Designing a minibinder against the flagellar chaperone FliS

The target is FliS, the secretion chaperone that holds flagellin before export, here from an alphaproteobacterium. The binder is a 79-residue minibinder of four helices. Every structure here, and every gain, loss or tie, is a computed estimate, not a measurement.

Target sequence: MNYGYDEVMTASQPHLLVMLYREALAALKASTVAIERGDIEMRWRASSKATNIIAHLYLTLDLERGGDVARNLSRIYTYILRRLPDINLKNDPGPAQESASLLEPLLTSWENLDIQISHINKGTTLNDSN

Starting design: MSSSSRRRRRRYRRAKRALLDFLDAVLSAIEDGEDVAEVVARFLERDGIDPREIGRVLAEAYPGYSSEEVYREVFGDDE

Co-folded model of the target and the binder:
Amino acid sequence: MNYGYDEVMTASQPHLLVMLYREALAALKASTVAIERGDIEMRWRASSKATNIIAHLYLTLDLERGGDVARNLSRIYTYILRRLPDINLKNDPGPAQESASLLEPLLTSWENLDIQISHINKGTTLNDSN
Amino acid sequence: MSSSSRRRRRRYRRAKRALLDFLDAVLSAIEDGEDVAEVVARFLERDGIDPREIGRVLAEAYPGYSSEEVYREVFGDDE
Repeated sequence: MNYGYDEVMTASQPHLLVMLYREALAALKASTVAIERGDIEMRWRASSKATNIIAHLYLTLDLERGGDVARNLSRIYTYILRRLPDINLKNDPGPAQESASLLEPLLTSWENLDIQISHINKGTTLNDSN
Repeated sequence: MSSSSRRRRRRYRRAKRALLDFLDAVLSAIEDGEDVAEVVARFLERDGIDPREIGRVLAEAYPGYSSEEVYREVFGDDE
């Protein structure tokens, strides 16, 4: 998935998180597909992209404002980051599948918030569907 | 404080507890060496988390997110 500069620069905070989670999940899935196909270059690129996004999510947590939620997310991201190297070191799809299962319900929650905020911002445009 | 404000505060607190219960279940699975994907699936089926409600709680972990940094680090530098 490629997002344009304008799409990112105008995105709300929850939409940015949706974009990041979607890209991480897509990269995790791509690494699993690469293992199935024996495509080492794709495996390396996909696992590296997922790692970079999850590292970014980890490093940008606000532990002060987020409290226990942010601290627990920090521990979960740390676990994922320790497991992801096995994709390449062991040619193992397990860490990617495990990480996807952890991130998917969180992505769903970001998507719901993004929709809710989008409806507020576009409440007057609902009439346009007529 | 209005009644709608008290209602929103109670919903937020319930959502926060539900999210923390989920995250704690995941962390416990990790510590115990359980199948994390299986634990997640069981939790979501039995206890659930309402994705319509927990997003606001998650948002508190990322209050000042920078569009420029996201673009540069994730989308803009993939060459």

In the modelled complex, the binder lies across a mostly helical face of FliS. Helix 1 sets Leu19, Leu20, Leu23 and Leu27 along a target strip running from Asp68 to Ile76. Helix 2 places Val36 and Leu44 near the target's Glu98, Leu102 and Pro105. Helix 3 brings Leu58 to the target's Leu106 and Trp110, and the loop after it inserts Tyr62 and Tyr65 among target residues that include Leu17, His56 and Thr60. Helix 4 covers the target's N-terminal part, with Val70 on Leu16 and Leu20. This design is the first reference; each variant is compared with the reference of its moment.

1. Valine 40 to glutamine, in helix 2. Against the target, this form is predicted to perform far worse than the reference. Val40 only grazes the target's Ser101, Leu102 and Pro105, while Gln40 settles against Pro105 alone. Nearby, binder Val36 loses target Glu98 and Leu44 loses Pro105. A likely reason is polarity: glutamine is a poorer match than valine for a largely greasy patch. The reference stays.

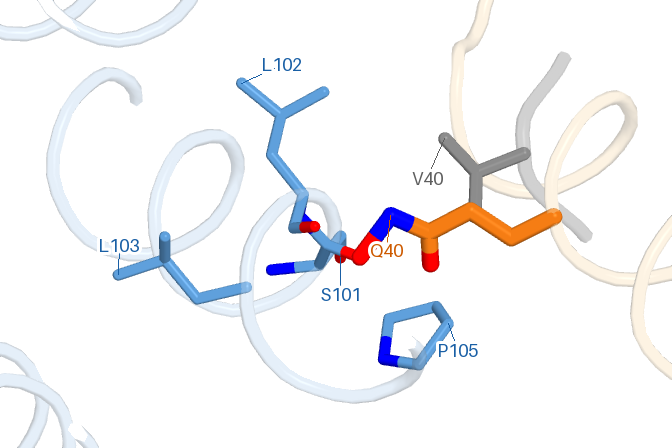
Close-up of valine 40 to glutamine, with the old side chain in gray, the new one in orange, and target residues Ser101, Leu102, Leu103 and Pro105 in blue. Each close-up shows one of several predicted models, with close polar atoms joined by dashes; some don't hold up in repeat predictions, and the text doesn't count them.

2. Valine 70 to arginine, in helix 4. The predicted binding call against the target is a large loss. Val70 nestles against two target leucines, Leu16 and Leu20; Arg70 keeps only Leu16. Further along the helix, Tyr71 gives up the target's Tyr5, and Phe75 gives up Tyr3 and Val8. Putting a long, charged side chain where a compact greasy one meets leucines probably explains much of the drop. The reference is unchanged.

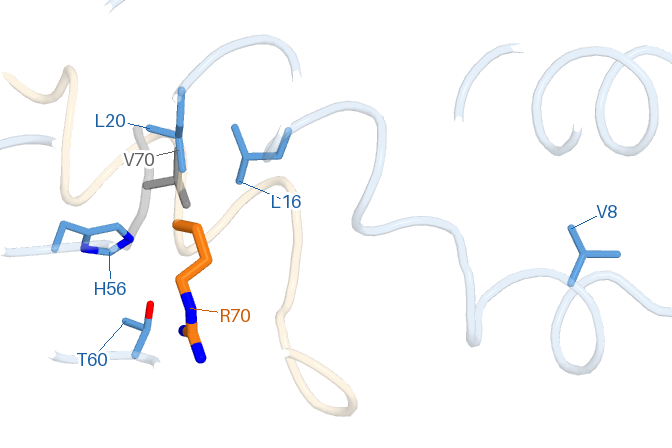
Close-up of valine 70 to arginine, with target residues Val8, Leu16, Leu20, His56 and Thr60.

3. Glutamate 31 to proline, near the end of helix 1. The substitution is predicted to reduce affinity for the target severely. Neither residue holds a steady contact with the target, so the site itself doesn't explain the result. The change shows up elsewhere: binder Leu23 loses the target's Val69 and Leu73. Proline fits poorly within a helix, so a disturbed helix 1 is a reasonable guess, though no more than that. The reference is kept.

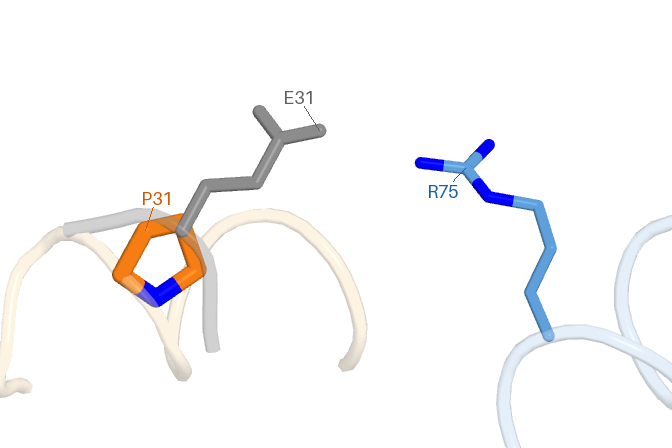
Close-up of glutamate 31 to proline, with target residue Arg75.

4. Leucine 23 to methionine, in the middle of helix 1. Versus the reference, this variant is predicted to be an equally good binder. Leu23 sits against the target's Val69, Asn72, Leu73 and Ile76, and Met23 touches the same four. The neighboring Asp24 loses its hydrogen bond to target Asn72, with no visible penalty. Both side chains are greasy and similar in size, which probably accounts for the tie. With nothing gained, the reference stays.

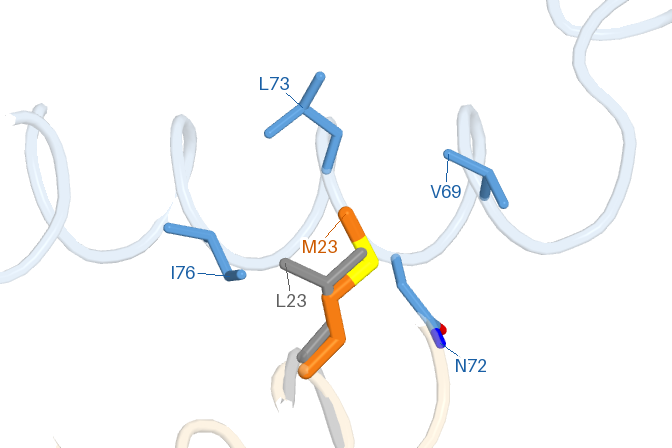
Close-up of leucine 23 to methionine, with target residues Val69, Asn72, Leu73 and Ile76.

5. Alanine 37 to proline, close to the start of helix 2. The variant's engagement with the target likely intensifies, by a plain margin in the prediction. Ala37 has only a light touch on the target's Ser101; Pro37 rests firmly against both Ser101 and Glu98. The larger side chain plausibly fills space that alanine leaves open. Proline is also usually tolerated better near the start of a helix than deep inside one. This mutation is carried forward, and the design with Pro37 becomes the reference.

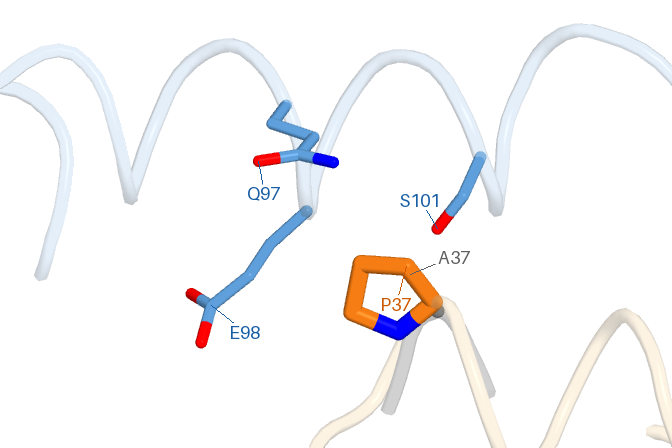
Close-up of alanine 37 to proline, with target residues Gln97, Glu98 and Ser101.

6. Here arginine 52 to valine is examined, in the loop before helix 3. Binding to the target is predicted to be diminished by it. Arg52 uses its backbone to hydrogen-bond with the target's Gln116. Val52 gives up that bond and instead leans on Asn112, Leu113 and Gln116. Meanwhile Pro37 loses its contacts with Glu98 and Ser101, and Lys16 loses Val69. The new local contacts seemingly don't repay these losses. The reference keeps Arg52.

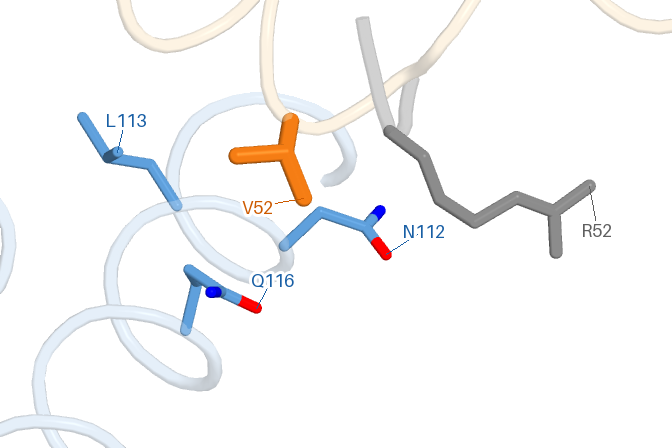
Close-up of arginine 52 to valine, with target residues Asn112, Leu113 and Gln116.

7. Phenylalanine 75 to leucine, near the end of helix 4. Against the target, this form is predicted to perform on a par with the reference. Phe75 reaches the target's Tyr3, Val8, Met19, Leu20 and Glu23, and Leu75 keeps all but Val8. Two hydrogen bonds also vanish nearby: Ser67 to the backbone of Val8, and Glu73 to His56. The tie suggests that a greasy side chain matters more here than an aromatic one. Phe75 remains in the reference.

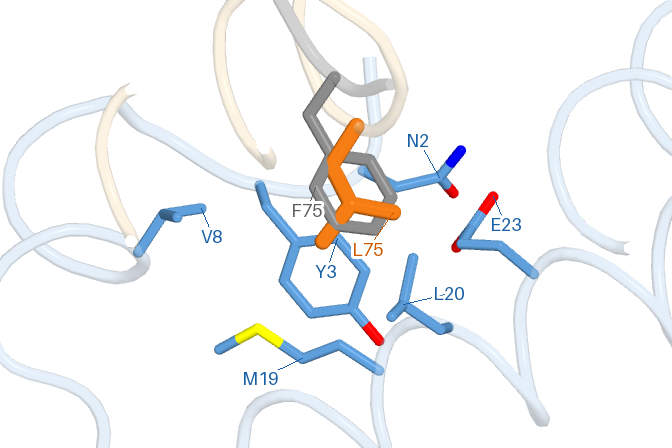
Close-up of phenylalanine 75 to leucine, with target residues Asn2, Tyr3, Val8, Met19, Leu20 and Glu23.

8. Alanine 61 to tyrosine, at the end of helix 3. The predicted binding call against the target is a loss. Ala61 touches the target's Ala70 and shares a backbone-to-backbone hydrogen bond with Asp62. Tyr61 retains both and adds Arg65 and Val69. Around it, however, binder Leu58 loses Leu106, Glu60 loses its backbone bond with Gly66, and Pro63 loses Arg65. The likely issue is size, with a bulky ring unsettling its neighbors. The reference retains Ala61.

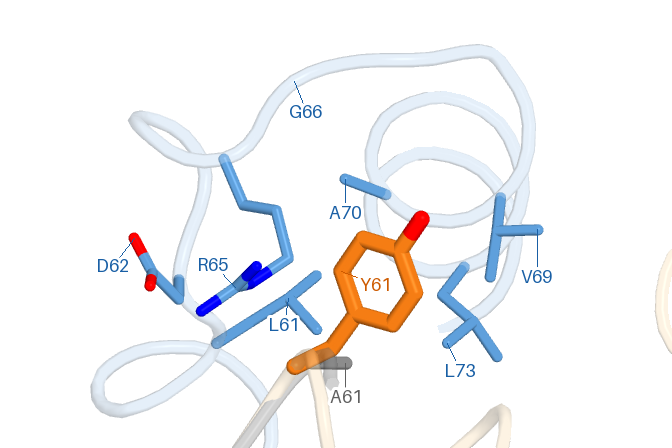
Close-up of alanine 61 to tyrosine, with target residues Leu61, Asp62, Arg65, Gly66, Val69, Ala70 and Leu73.

9. Leucine 27 to tyrosine, one turn along helix 1 from Leu23. The substitution is predicted to reduce affinity for the target by a large amount. Leu27 lies against the target's Asn72, Arg75 and Ile76; Tyr27 holds on to Arg75 only. The damage spreads, as Leu23 parts from Val69 and Leu73, and Asp24 drops its hydrogen bond to Asn72. Tyrosine is bigger and more polar than leucine, and probably doesn't fit the same space. The reference is unchanged.

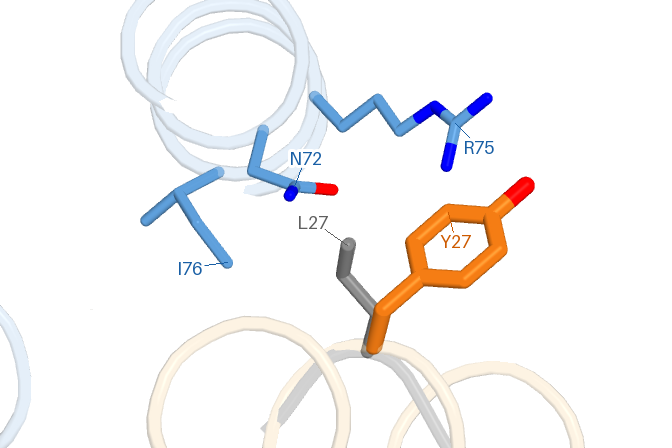
Close-up of leucine 27 to tyrosine, with target residues Asn72, Arg75 and Ile76.

10. Leucine 58 to isoleucine, in helix 3. Versus the reference, this variant is predicted to be much the weaker binder. Leu58 touches the target's Leu106 and Trp110, whereas Ile58 reaches Trp110 alone. Binder Tyr62 also loses Trp110, and Pro51 loses Thr108. The two side chains match in size and greasiness, so the difference presumably lies in their shape. The reference stays with leucine.

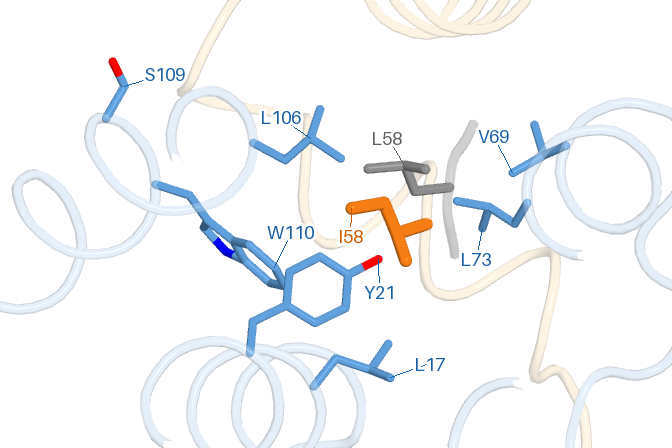
Close-up of leucine 58 to isoleucine, with target residues Leu17, Tyr21, Val69, Leu73, Leu106, Ser109 and Trp110.

11. Tyrosine 62 to glutamate, in the loop after helix 3. The variant's engagement with the target likely fades. Tyr62 lies among the target's Leu17, Leu57, Thr60, Leu61 and Trp110, and its side chain hydrogen-bonds to Tyr77 and to the backbone of Leu57. Glu62 keeps Leu57, Leu61, Trp110 and the Tyr77 bond and gains one to Thr60, but loses Leu17 and the bond to Leu57's backbone. A negative charge beside so many greasy residues is a plausible cost. The reference stays.

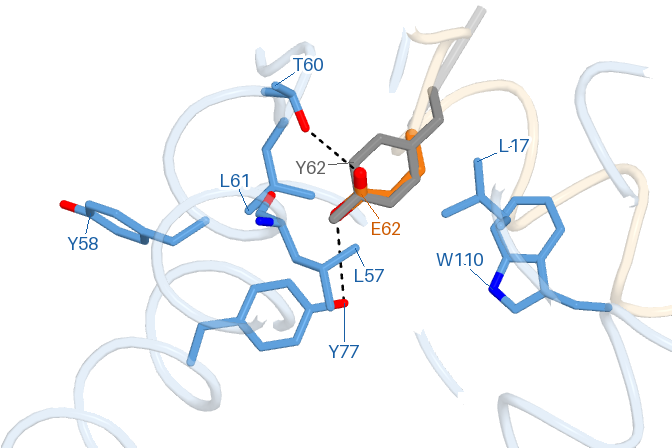
Close-up of tyrosine 62 to glutamate, with target residues Leu17, Leu57, Tyr58, Thr60, Leu61, Tyr77 and Trp110.

12. Here leucine 19 to phenylalanine is examined, in helix 1. Binding to the target is predicted to be diminished by it. Leu19 meets the target's Val69, and Phe19 meets both Val69 and Leu106. Yet Leu23 loses Val69 and Leu73, and Glu60 loses its backbone bond with Gly66. Perhaps the larger ring wins its own contact by displacing better-placed neighbors. The reference keeps Leu19.

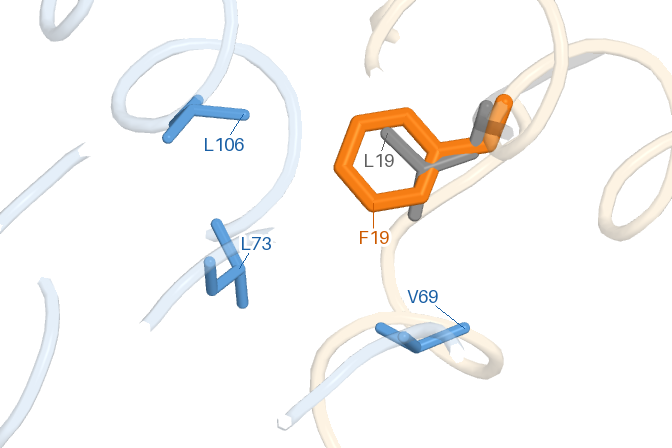
Close-up of leucine 19 to phenylalanine, with target residues Val69, Leu73 and Leu106.

13. Glutamate 73 to aspartate, in helix 4. Against the target, this form is predicted to perform on a par with the reference. Glu73 hydrogen-bonds to the target's His56; Asp73, one carbon shorter, still touches His56 but without that bond. The negative charge is preserved, and the bond itself appears to contribute little. The reference is not replaced.

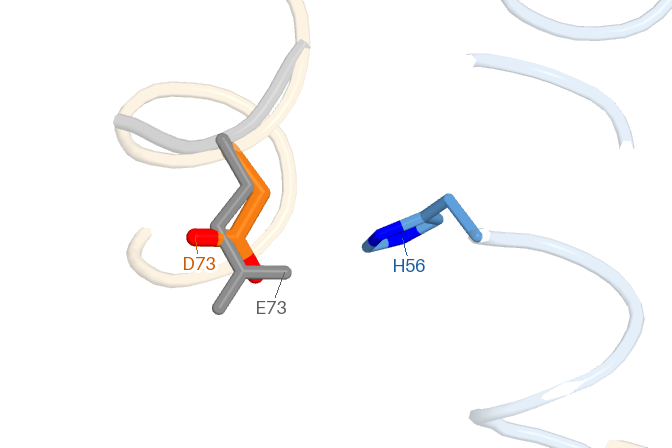
Close-up of glutamate 73 to aspartate, with target residue His56.

14. Valine 74 to proline, also in helix 4. The predicted binding call against the target is a loss. Val74 rests on the target's Leu20, Ile53 and His56, while Pro74 has no steady contact at all. Ser67, at the other end of the helix, also loses touch with target Val8. Proline inside a helix tends to disrupt it, which would fit both changes. The reference keeps Val74.

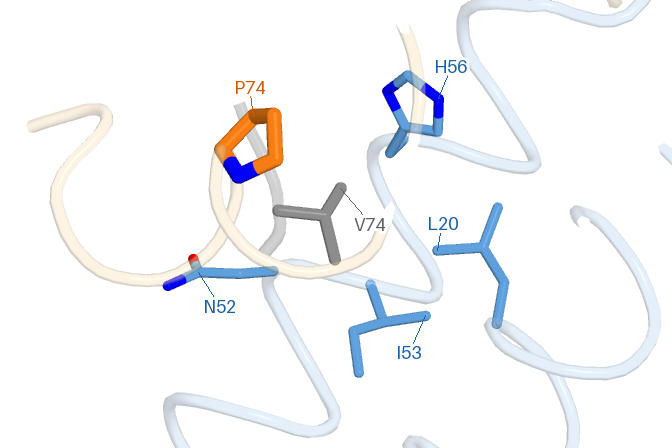
Close-up of valine 74 to proline, with target residues Leu20, Asn52, Ile53 and His56.

15. Tyrosine 65 to valine, in the loop leading into helix 4. The substitution is predicted to enhance affinity for the target, by a plain margin. Tyr65 touches the target's Leu16, Leu17, Leu20 and Thr60, and its side chain hydrogen-bonds to His56 and Thr60. Val65 keeps only Leu16 and Leu17, adding a backbone hydrogen bond to Gln13. Nearby, Glu69 gains His56 and Val70 gains Met19. The local contacts look thinner, so they don't readily explain the gain; a small greasy side chain may simply suit the two leucines. The mutation is carried forward, and the reference now has Pro37 and Val65.

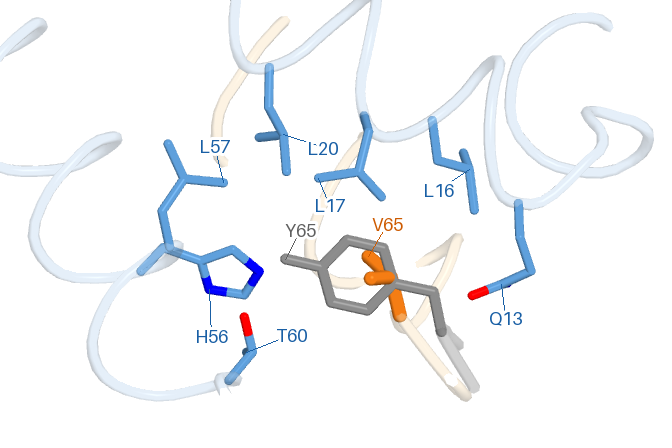
Close-up of tyrosine 65 to valine, with target residues Gln13, Leu16, Leu17, Leu20, His56, Leu57 and Thr60.

16. Glycine 55 to alanine, early in helix 3. Versus the reference, this variant is predicted to be the weaker binder. Gly55 skims the target's Ser109, Trp110 and Leu113; Ala55 presses against all three. In exchange, Arg52 loses its backbone hydrogen bond to Gln116. The approach here is probably so close that even one extra methyl group is unwelcome. The reference keeps Gly55.

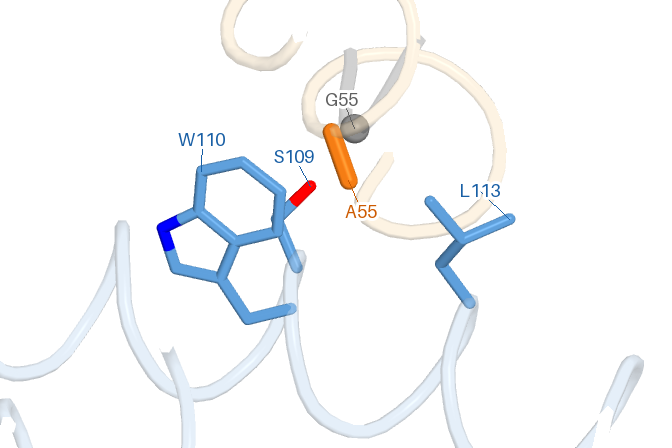
Close-up of glycine 55 to alanine, with target residues Ser109, Trp110 and Leu113.

17. Tyrosine 62 to glutamine, a second look at this loop position, now alongside Val65. The variant's engagement with the target likely remains steady. Gln62 keeps the target's Leu17, Leu57, Leu61 and Trp110, along with the side-chain hydrogen bonds to Tyr77 and to Leu57's backbone, and it gains one to Thr60. Unlike glutamate, glutamine is uncharged, which may be why it holds its ground, although the two were tried in different references. With no gain, Tyr62 stays.

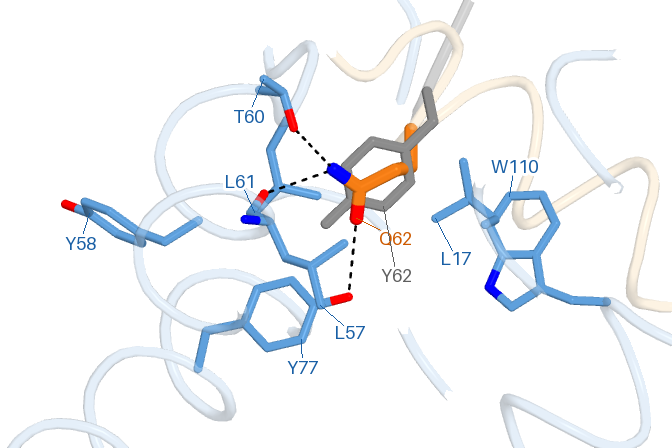
Close-up of tyrosine 62 to glutamine, with target residues Leu17, Leu57, Tyr58, Thr60, Leu61, Tyr77 and Trp110.

The overall best is therefore the starting design with two mutations, alanine 37 to proline and tyrosine 65 to valine. It is predicted to bind better than the start.

Final design: MSSSSRRRRRRYRRAKRALLDFLDAVLSAIEDGEDVPEVVARFLERDGIDPREIGRVLAEAYPGVSSEEVYREVFGDDE

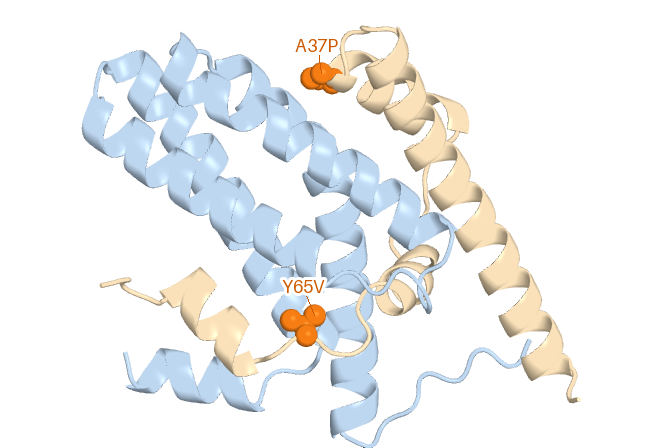
The whole final complex, with the target in pale blue, the binder in pale orange, and the side chains that differ from the start, Pro37 and Val65, as orange spheres.

What does this target want from a binder? The predictions favor a greasy core of well-shaped, mostly aliphatic side chains. In helix 1, position 23 accepts leucine or methionine against the target's Val69 to Ile76 strip, while positions 19 and 27 favor leucine over the aromatic residues tried. Position 58 favors leucine over isoleucine, facing Leu106 and Trp110. Valine is preferred to glutamine at 40 and to arginine at 70, so polar or charged replacements are best avoided there. Position 75 tolerates phenylalanine or leucine.

Where binder and target run close, small residues do better: glycine at 55 and alanine at 61. Extra contacts made by a larger side chain are no guarantee of a gain, as positions 19, 52, 55 and 61 all show. The backbone hydrogen bond from Arg52 to the target's Gln116 may be worth protecting, since it disappears in both variants that disturb this stretch, though other contacts shift too.

In the loop, position 65 favors valine over tyrosine. Position 62 accepts tyrosine or glutamine but does worse with glutamate, a comparison softened by the change of reference. At 73, either acidic residue serves near His56. Proline depends on its place: it is favored at 37, near a helix start, and disfavored at 31 and 74. None of this has been tested at the bench, so these preferences are best treated as hypotheses for the next design.